# Changing a nanobody against a Nocardia SnoaL-like domain

The target is a SnoaL-like domain from Nocardia. Its binding site consists mostly of β-strands, with contributions from loops and a helix.

Target sequence: MHTNRPSHSDATSTHDSVHRHATVAVPHVGPQPARRLSGAIRRAALTGTFALLAAAATACTAGGGAAPMDSVRDDEAEISRLVTRLGVALDEHDFQALPQLFTPEATATTPGGTAVGRDKVIAQATRNHTDFPNLQHIVSGVLVDVNGDRAEVRANLVGYFGRADDPEPVRRIGGVYRFGAVRTEDGWRFDALTVRQVWRIERETAA

The starting binder is a nanobody of 113 residues: DVQLVESGGGLVQPGGSLRLSCAASESIAGIIFLAWYRQGPGEQRELVAVINIDGNTGYADSVKGRFTISRDNAKNMVYLLMSNLRPEDTAVYYCNRGSAGPWGQGTQVTVSS

The two are predicted to dock like this:
């Protein structure tokens, strides 16, 4: 029973393989005309441009305090970085980096239960990850909703959990992260998270 | 903004029970985290119990096994059933959706003989 997929409409055909990669060899910018070197090394740049640049920079910063929109974008970026930092810390077994992502009273719910308090959140994360030397948390579809000093985050998670010496993961999970975050005097921190497992594939070890 | 109003506190003897209620001004069905906090005299506010949108619950060690949090999305209510109460449970209890304000007035629970 071999190739029994008769799908091959590839009348493709016809043309396939032709443009494997366009423009890959975009011509380098060749040597510019000696115009740059017309002697006088751009004195104009020294005299006029310098003043204009200074004025422009001042004008850009003279906008005063950040507009509400700029502040919201900064908050969203900071909160998105917390999500990324969580995944990196777990994947690299850098559990010492976790406390700075959470408030002291943070909670975390996983399929195995709910940890209450930052120390227990970190202990739970450590227990869930320490036996898997090869980890990969792939996070996407991140939505951040900031409302004053509180924010909510939703993201998709695909996690790969592997043993040493095994080129394939023994566990794969798909889930939805939801986070609560709060603005503190030291920046945004998670005060709650939950992982709702949507699917899980557990591979039997090679018998 | 949803307003959360606490009620059901009172004076109770050690070993007794109380049920606290938290009435929401709007639907709570979409609120991801709901929690009870408490603040005793001269103490900082502490988390007591949390319930998430999927119904999972968590408890501080000091109340685990004695307190039960629940949510009724149809009635827009959050409850804290407290049993086997102790003097150290004396506090103002607050319902909130996270650790940041605004905070309601809370409801006083006093456990004493």
């Amino acid at each position: 029973m071999h190739t029994n997929r008769p799908s091959h409409s590839d009348a493709t055909s016809t043309h396939d393989s032709v443009h494997r990669h366009a423009t890959v060899a975009v011509p380098h910018v060749g040597p510019q005309p000696a115009r740059r070197l017309s002697g006088a090394i751009r004195r104009a740049a020294l005299t006029g441009t310098f003043a204009l640049l200074a004025a422009a920079a001042t004008a850009c910063t003279a906008g005063g305090g950040a507009a509400p929109m700029d502040s919201v974008r900064d908050d969203e970026a900071e909160i998105s970085r917390l999500v990324t930092r969580l995944g990196v810390a777990l994947d690299e077994h850098d559990f010492q980096a976790l406390p700075q992502l959470f408030t002291p009273e943070a909670t975390a719910t996983t399929p195995g239960g709910t940890a209450v308090g930052r120390d227990k959140v970190i202990a739970q994360a450590t227990r869930n990850h320490t036996d898997f030397p090869n980890l990969q948390h792939i996070v996407s579809g991140v939505l951040v909703d900031v409302n004053g000093d509180r924010a909510e985050v939703r993201a998709n998670l695909v996690g790969y959990f592997g043993r040493a010496d095994d080129p394939e993961p023994v566990r794969r999970i798909g889930g939805v992260y939801r986070f609560g975050a709060v603005r503190t005097e030291d920046g945004w921190r998670f005060d709650a998270l939950t992982v709702r497992q949507v699917w899980r594939i557990e591979r039997e070890t090679a018998a | 903004d949803v307003q959360l109003v606490e009620s059901g506190g009172g004076l109770v003897q050690p070993g007794g029970s109380l049920r606290l209620s938290c009435a929401a001004s709007e639907s709570i069905a979409g609120i991801i985290f709901l929690a009870w906090y408490r603040q005793g005299p001269g103490e900082q506010r502490e988390l007591v119990a949390v319930i998430n949108i999927d119904g999972n619950t968590g408890y501080a060690d000091s109340v685990k096994g004695r307190f039960t949090i629940s949510r009724d999305n149809a009635k827009n209510m959050v409850y804290l059933l407290m049993s086997n109460l102790r003097p150290e449970d004396t506090a103002v209890y607050y319902c909130n959706r996270g650790s940041a304000g605004p905070w309601g007035q809370g409801t006083q629970v006093t456990v004493s003989s």

All structures and binding effects here are predictions, not measurements, and may be mistaken. Residues are numbered sequentially along each chain, not by an antibody scheme. Each round changes the running best, which is replaced only when a variant ranks better.

## Round 1: V50L

V50L, in the binder's CDR2, ranks far worse than the starting design. The valine rests against target T107, whereas the leucine variant cannot be placed reliably on the target. Leucine is also hydrophobic but reaches farther, so it may not fit the space over this strand. V50 stays.

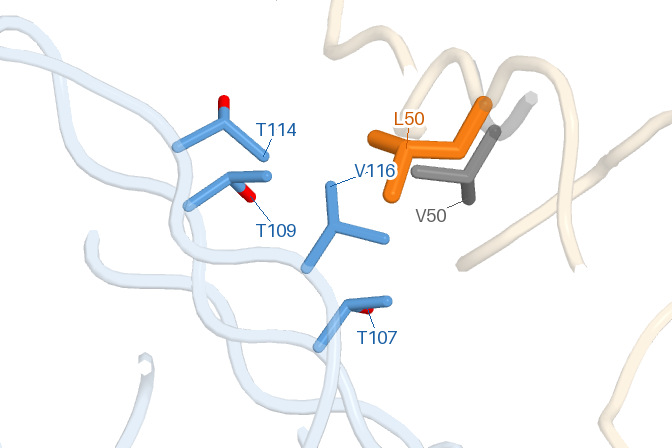
V50L near target T107, T109, T114 and V116, with the old side chain gray, the new one orange and target residues blue. In every panel, a dashed line is a polar contact in that particular model; a bond that most other predictions lack is treated as absent in the text.

## Round 2: G55R and T57N

With G55R and T57N in CDR2, the design is more likely to bind, by the model. Position 55 has no lasting target contact as glycine or arginine. N57 keeps the backbone hydrogen bond that T57 makes to target T114.

The gains appear in CDR3, where binder A100 and G101 form backbone hydrogen bonds to target R150. This suggests a subtle shift in how the nanobody sits, though neither change can be credited alone. Both enter the running best.

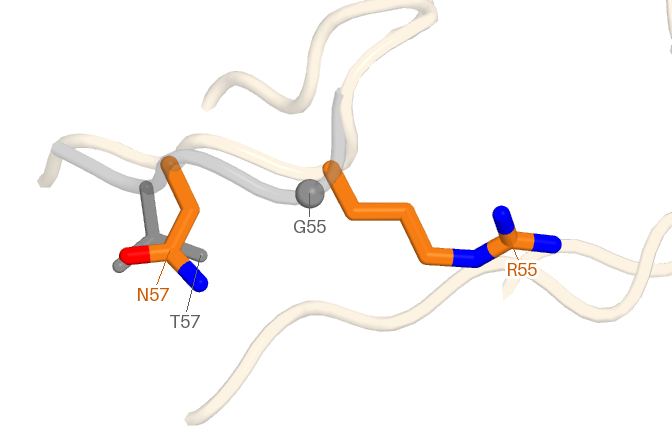
T57N and G55R, with no target residue close enough to be drawn.

## Round 3: R97H and G101Y

The CDR3 pair R97H and G101Y ranks far worse than the running best. Binder R97 forms a salt bridge with target E152, despite lying against the positively charged target R150, and G101 bonds to R150 through its backbone. The variant yields no dependable complex.

Histidine is shorter than arginine and mostly neutral, so it probably cannot sustain the salt bridge. Tyrosine adds bulk where glycine has no side chain. Either could be responsible, and both are dropped.

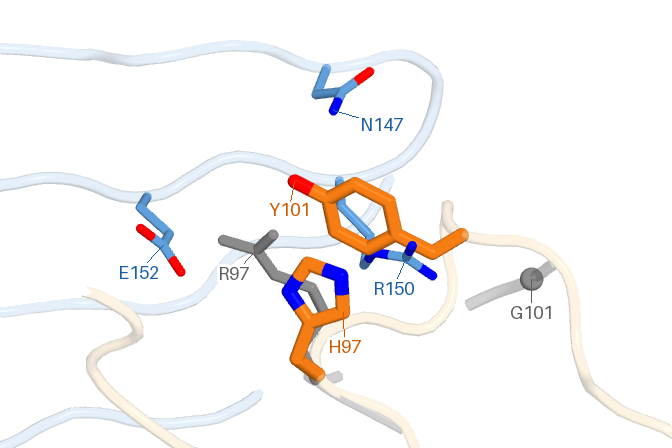
G101Y and R97H, laid onto the earlier design's pose, near target N147, R150 and E152.

## Round 4: I31F and S99V

Combining I31F in CDR1 with S99V in CDR3 makes binding far less likely, by the model. Binder I31 has no consistent target partner, but S99 lies against target D191 and hydrogen-bonds to it through both backbone and side chain. The variant's placement is uncertain. Valine lacks the hydroxyl that suits an aspartate, a plausible cause, although I31F may contribute. Neither is kept.

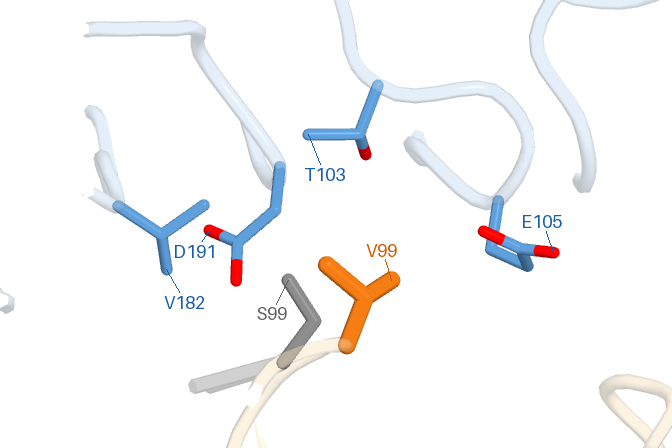
S99V with target T103, E105, V182 and D191.

## Round 5: F33S

F33S, in CDR1, ranks far worse. The phenylalanine covers a strand patch formed by target R178, F179, G180, A192, L193 and T194, while serine only grazes target T107 and A192.

Other contacts shift too: binder N52 moves its hydrogen bond from target T194 to T109, and binder D1 loses a salt bridge with target R150. The broad ring appears to seat the nanobody in a way a small polar group cannot. F33 stays.

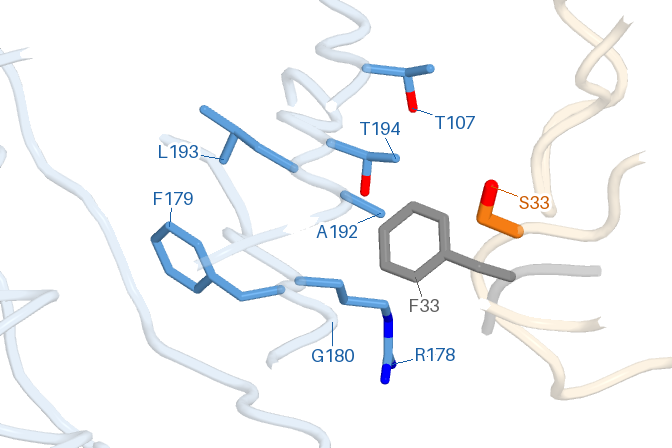
F33S with target T107, R178 to G180 and A192 to T194.

## Round 6: G30K and Y59M

G30K in CDR1 and Y59M in CDR2 together leave the ranking about the same. Position 30 makes no persistent target contact before or after, and methionine at 59 brushes target V116 just as tyrosine does. These side chains seem to contribute little, and the running best stands.

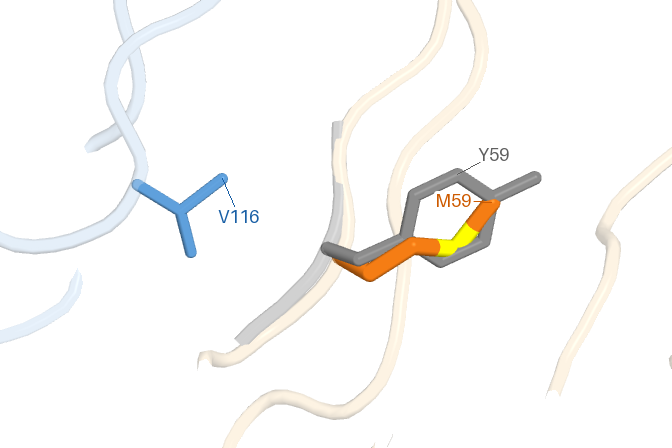
Y59M beside target V116.

## Round 7: G30A

G30A also ranks about level with the running best. Like glycine and lysine, alanine at this CDR1 position finds no regular partner on the target, which probably explains the tolerance. The change is not carried forward.

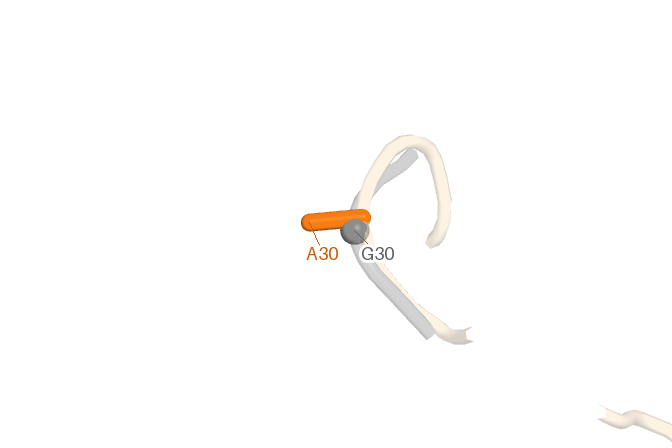
G30A, with no target residue near enough to show.

## Round 8: S99A and A100I

With S99A and A100I in CDR3, the design ranks far worse. Alanine at 99 loses the serine's hydrogen bonds to target D191. Isoleucine at 100 extends the packing from target V182 to D149 and R150, but gives up the backbone bond to R150. Among other shifts, binder L47 loses its backbone bond to target E105.

The added packing apparently fails to make up for the lost polar contacts, though the effects of the changes cannot be separated. Both are discarded.

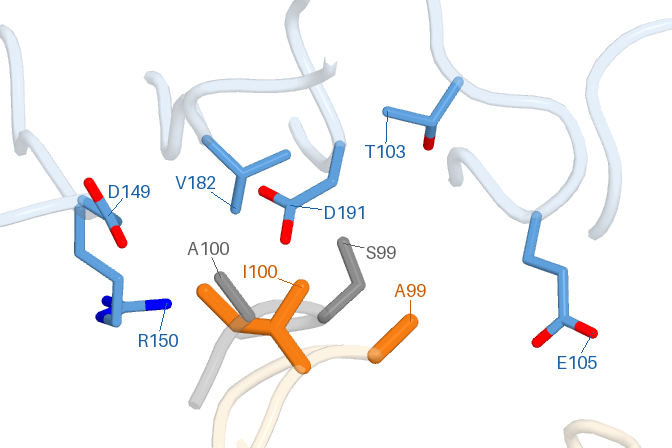
A100I and S99A among target T103, E105, D149, R150, V182 and D191.

## Round 9: P102N

P102N, in CDR3, leaves the design far less likely to bind, by the model. The proline only skims target R150, yet the variant has no reliable docked position, so direct contacts do not explain the result. Proline restricts the backbone and may hold the preceding residues in their binding shape. P102 is retained.

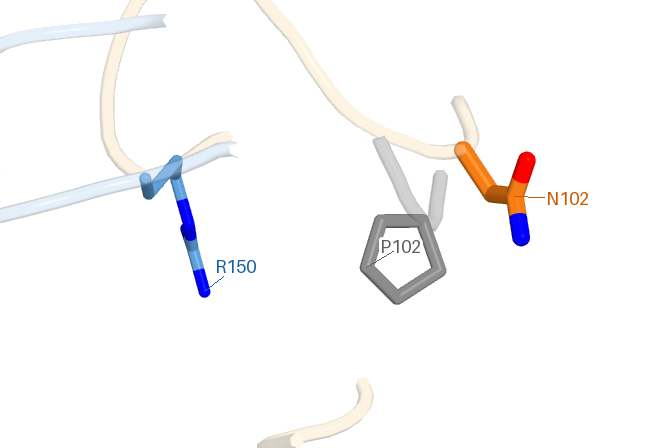
P102N beside target R150.

## Round 10: I32F

I32F, in CDR1, ranks better. Isoleucine lies against target E152 and R178. Phenylalanine keeps those contacts, reaches target R154 and adds a backbone hydrogen bond to E152.

Charged residues can offer good packing surfaces: an aromatic ring can lie along their methylene groups or against arginine's flat, positive end. That chemistry probably favors the larger side chain here. F32 joins R55 and N57 in the running best.

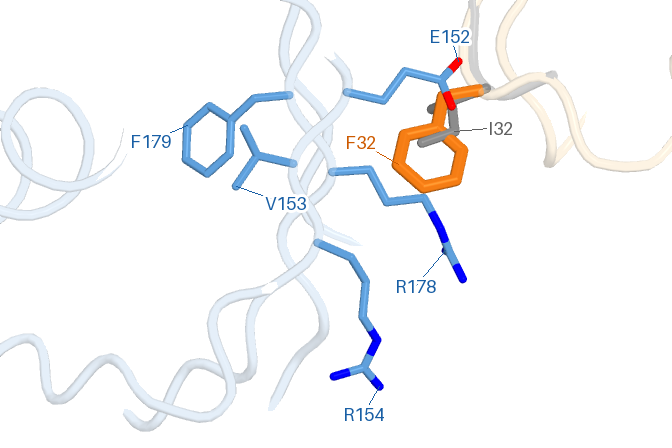
I32F with target E152, V153, R154, R178 and F179.

## Round 11: S99T

S99T, in CDR3, ranks far worse than the new running best. Threonine preserves the hydrogen bonds to target D191 and also presses on target E105. Meanwhile, binder L47 loses its backbone bond and packing with E105, and binder G101 loses its bond to target R150.

The extra methyl group seems to disturb neighboring contacts. Taken with the valine and alanine variants, this suggests that position 99 needs both a hydroxyl and a small size. Serine stays.

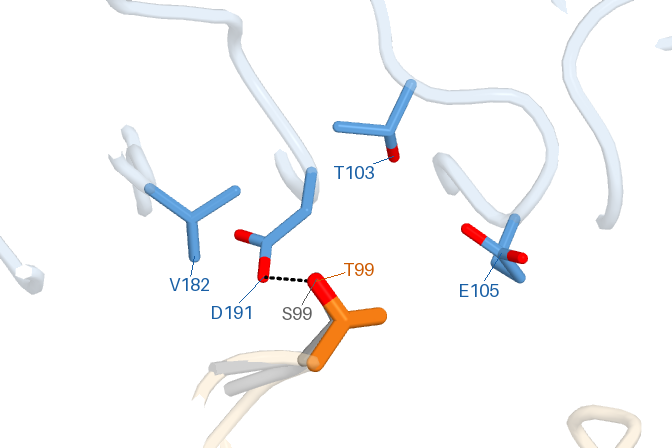
S99T with target T103, E105, V182 and D191.

## Round 12: N57H and N96Q

Pairing N57H in CDR2 with N96Q in CDR3 makes binding far less likely, by the model. Histidine at 57 retains the backbone bond to target T114. Binder N96 hydrogen-bonds to target R150, whereas glutamine makes only glancing contact. Position 96 is the likelier cause, but this pair alone cannot establish that. Neither change is adopted.

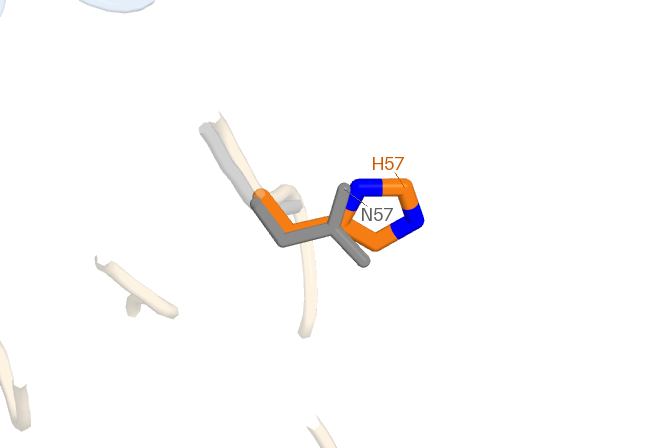
N57H, with no target residue within drawing distance.

## Round 13: Y59V and P102Q

Y59V in CDR2 with P102Q in CDR3 ranks far worse. Binder Y59 and P102 make only light contact with target V116 and R150, respectively, which does little to explain why no trustworthy complex emerges. The result echoes P102N and fits a role for proline in shaping the loop, although valine at 59 could also matter. Both changes are set aside.

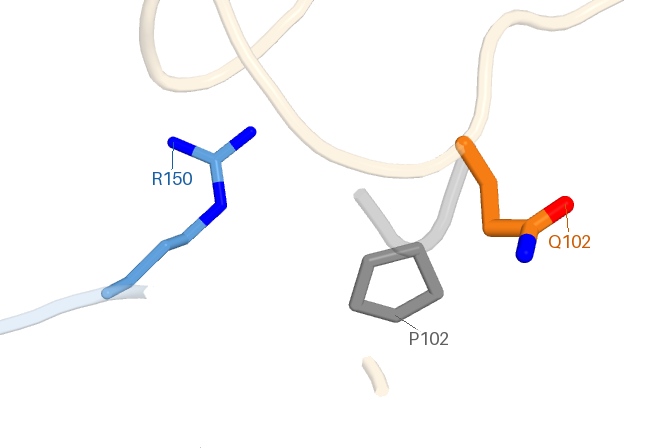
P102Q beside target R150.

## Round 14: F33Y and I53N

The variant carrying F33Y in CDR1 and I53N in CDR2 ranks far worse. Of the patch that phenylalanine covers, tyrosine keeps only target A192, and asparagine at 53 loses the isoleucine's packing against target R178. Binder F32 gains contact with target F179 but loses R154 and its backbone bond to E152.

Both changes add polarity where nonpolar side chains lie against the target, so either may unsettle the fit. The running best is unchanged.

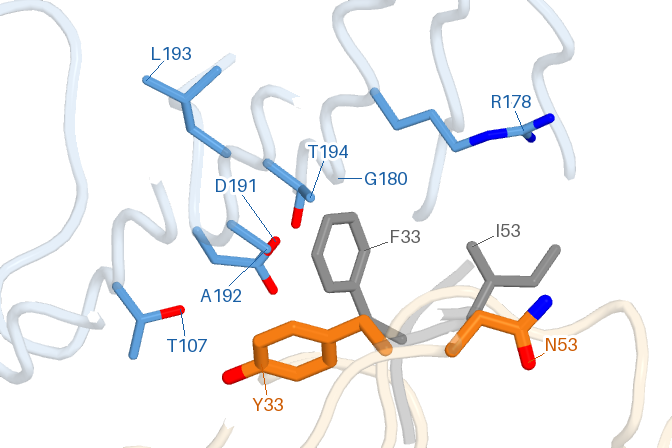
F33Y and I53N with target T107, R178, G180 and D191 to T194.

## Round 15: N96Q

N96Q alone, in CDR3, is far less likely to bind, by the model. The hydrogen bond to target R150 again fades to a slight touch, and new packing of binder L47 on target V116 and binder D54 on target R196 does not compensate.

Glutamine carries the same amide one methylene farther out, which presumably misplaces it. This change is enough to account for round 12, leaving the effect of N57H unknown. N96 stays.

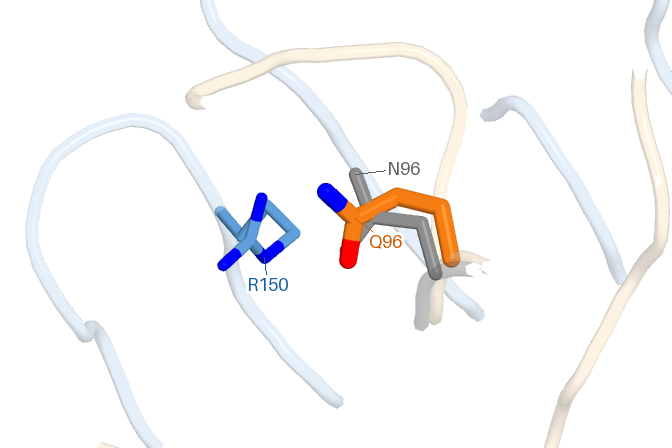
N96Q beside target R150.

## The final design: I32F, G55R and T57N

The overall best is the design from round 10: DVQLVESGGGLVQPGGSLRLSCAASESIAGIFFLAWYRQGPGEQRELVAVINIDRNNGYADSVKGRFTISRDNAKNMVYLLMSNLRPEDTAVYYCNRGSAGPWGQGTQVTVSS

It ranks far better than the start, and its interface is predicted with confidence.

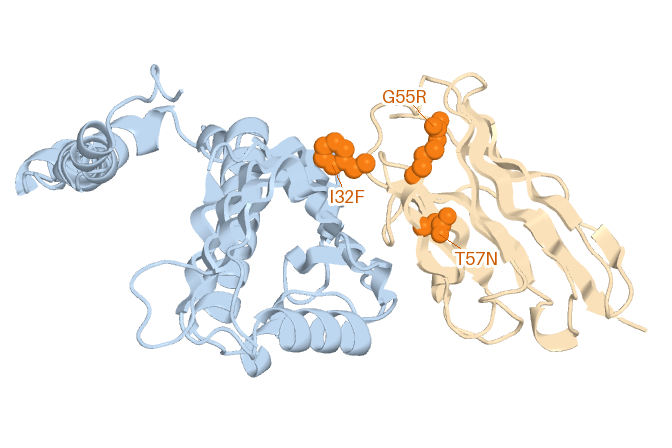
The final complex, with the target pale blue, the binder pale orange and the side chains of I32F, G55R and T57N as orange spheres.

## What this target wants from a binder

The predictions favor aromatic packing from CDR1, with F33 over the target strands around G180 and A192, and F32 against target E152, R154 and R178.

In CDR3 they favor precisely sized polar side chains: N96 for target R150, R97 for target E152 and S99 for target D191. The backbone at A100 and G101 also engages R150, perhaps supported by P102.

CDR2 supplies compact nonpolar packing, with V50 on target T107 and I53 on target R178, while N52 and N57 hydrogen-bond to target T194 and T114. R55 and N57 are supported only as a pair. In the framework, L47 meets target E105, and D61 forms a salt bridge with target K120.

Position 30 tolerates alanine or lysine, and 59 methionine, without gain. The predictions argue against shrinking F33, replacing P102 or enlarging V50, N96 or S99. At those last three positions, even one added carbon makes binding far less likely, by the model.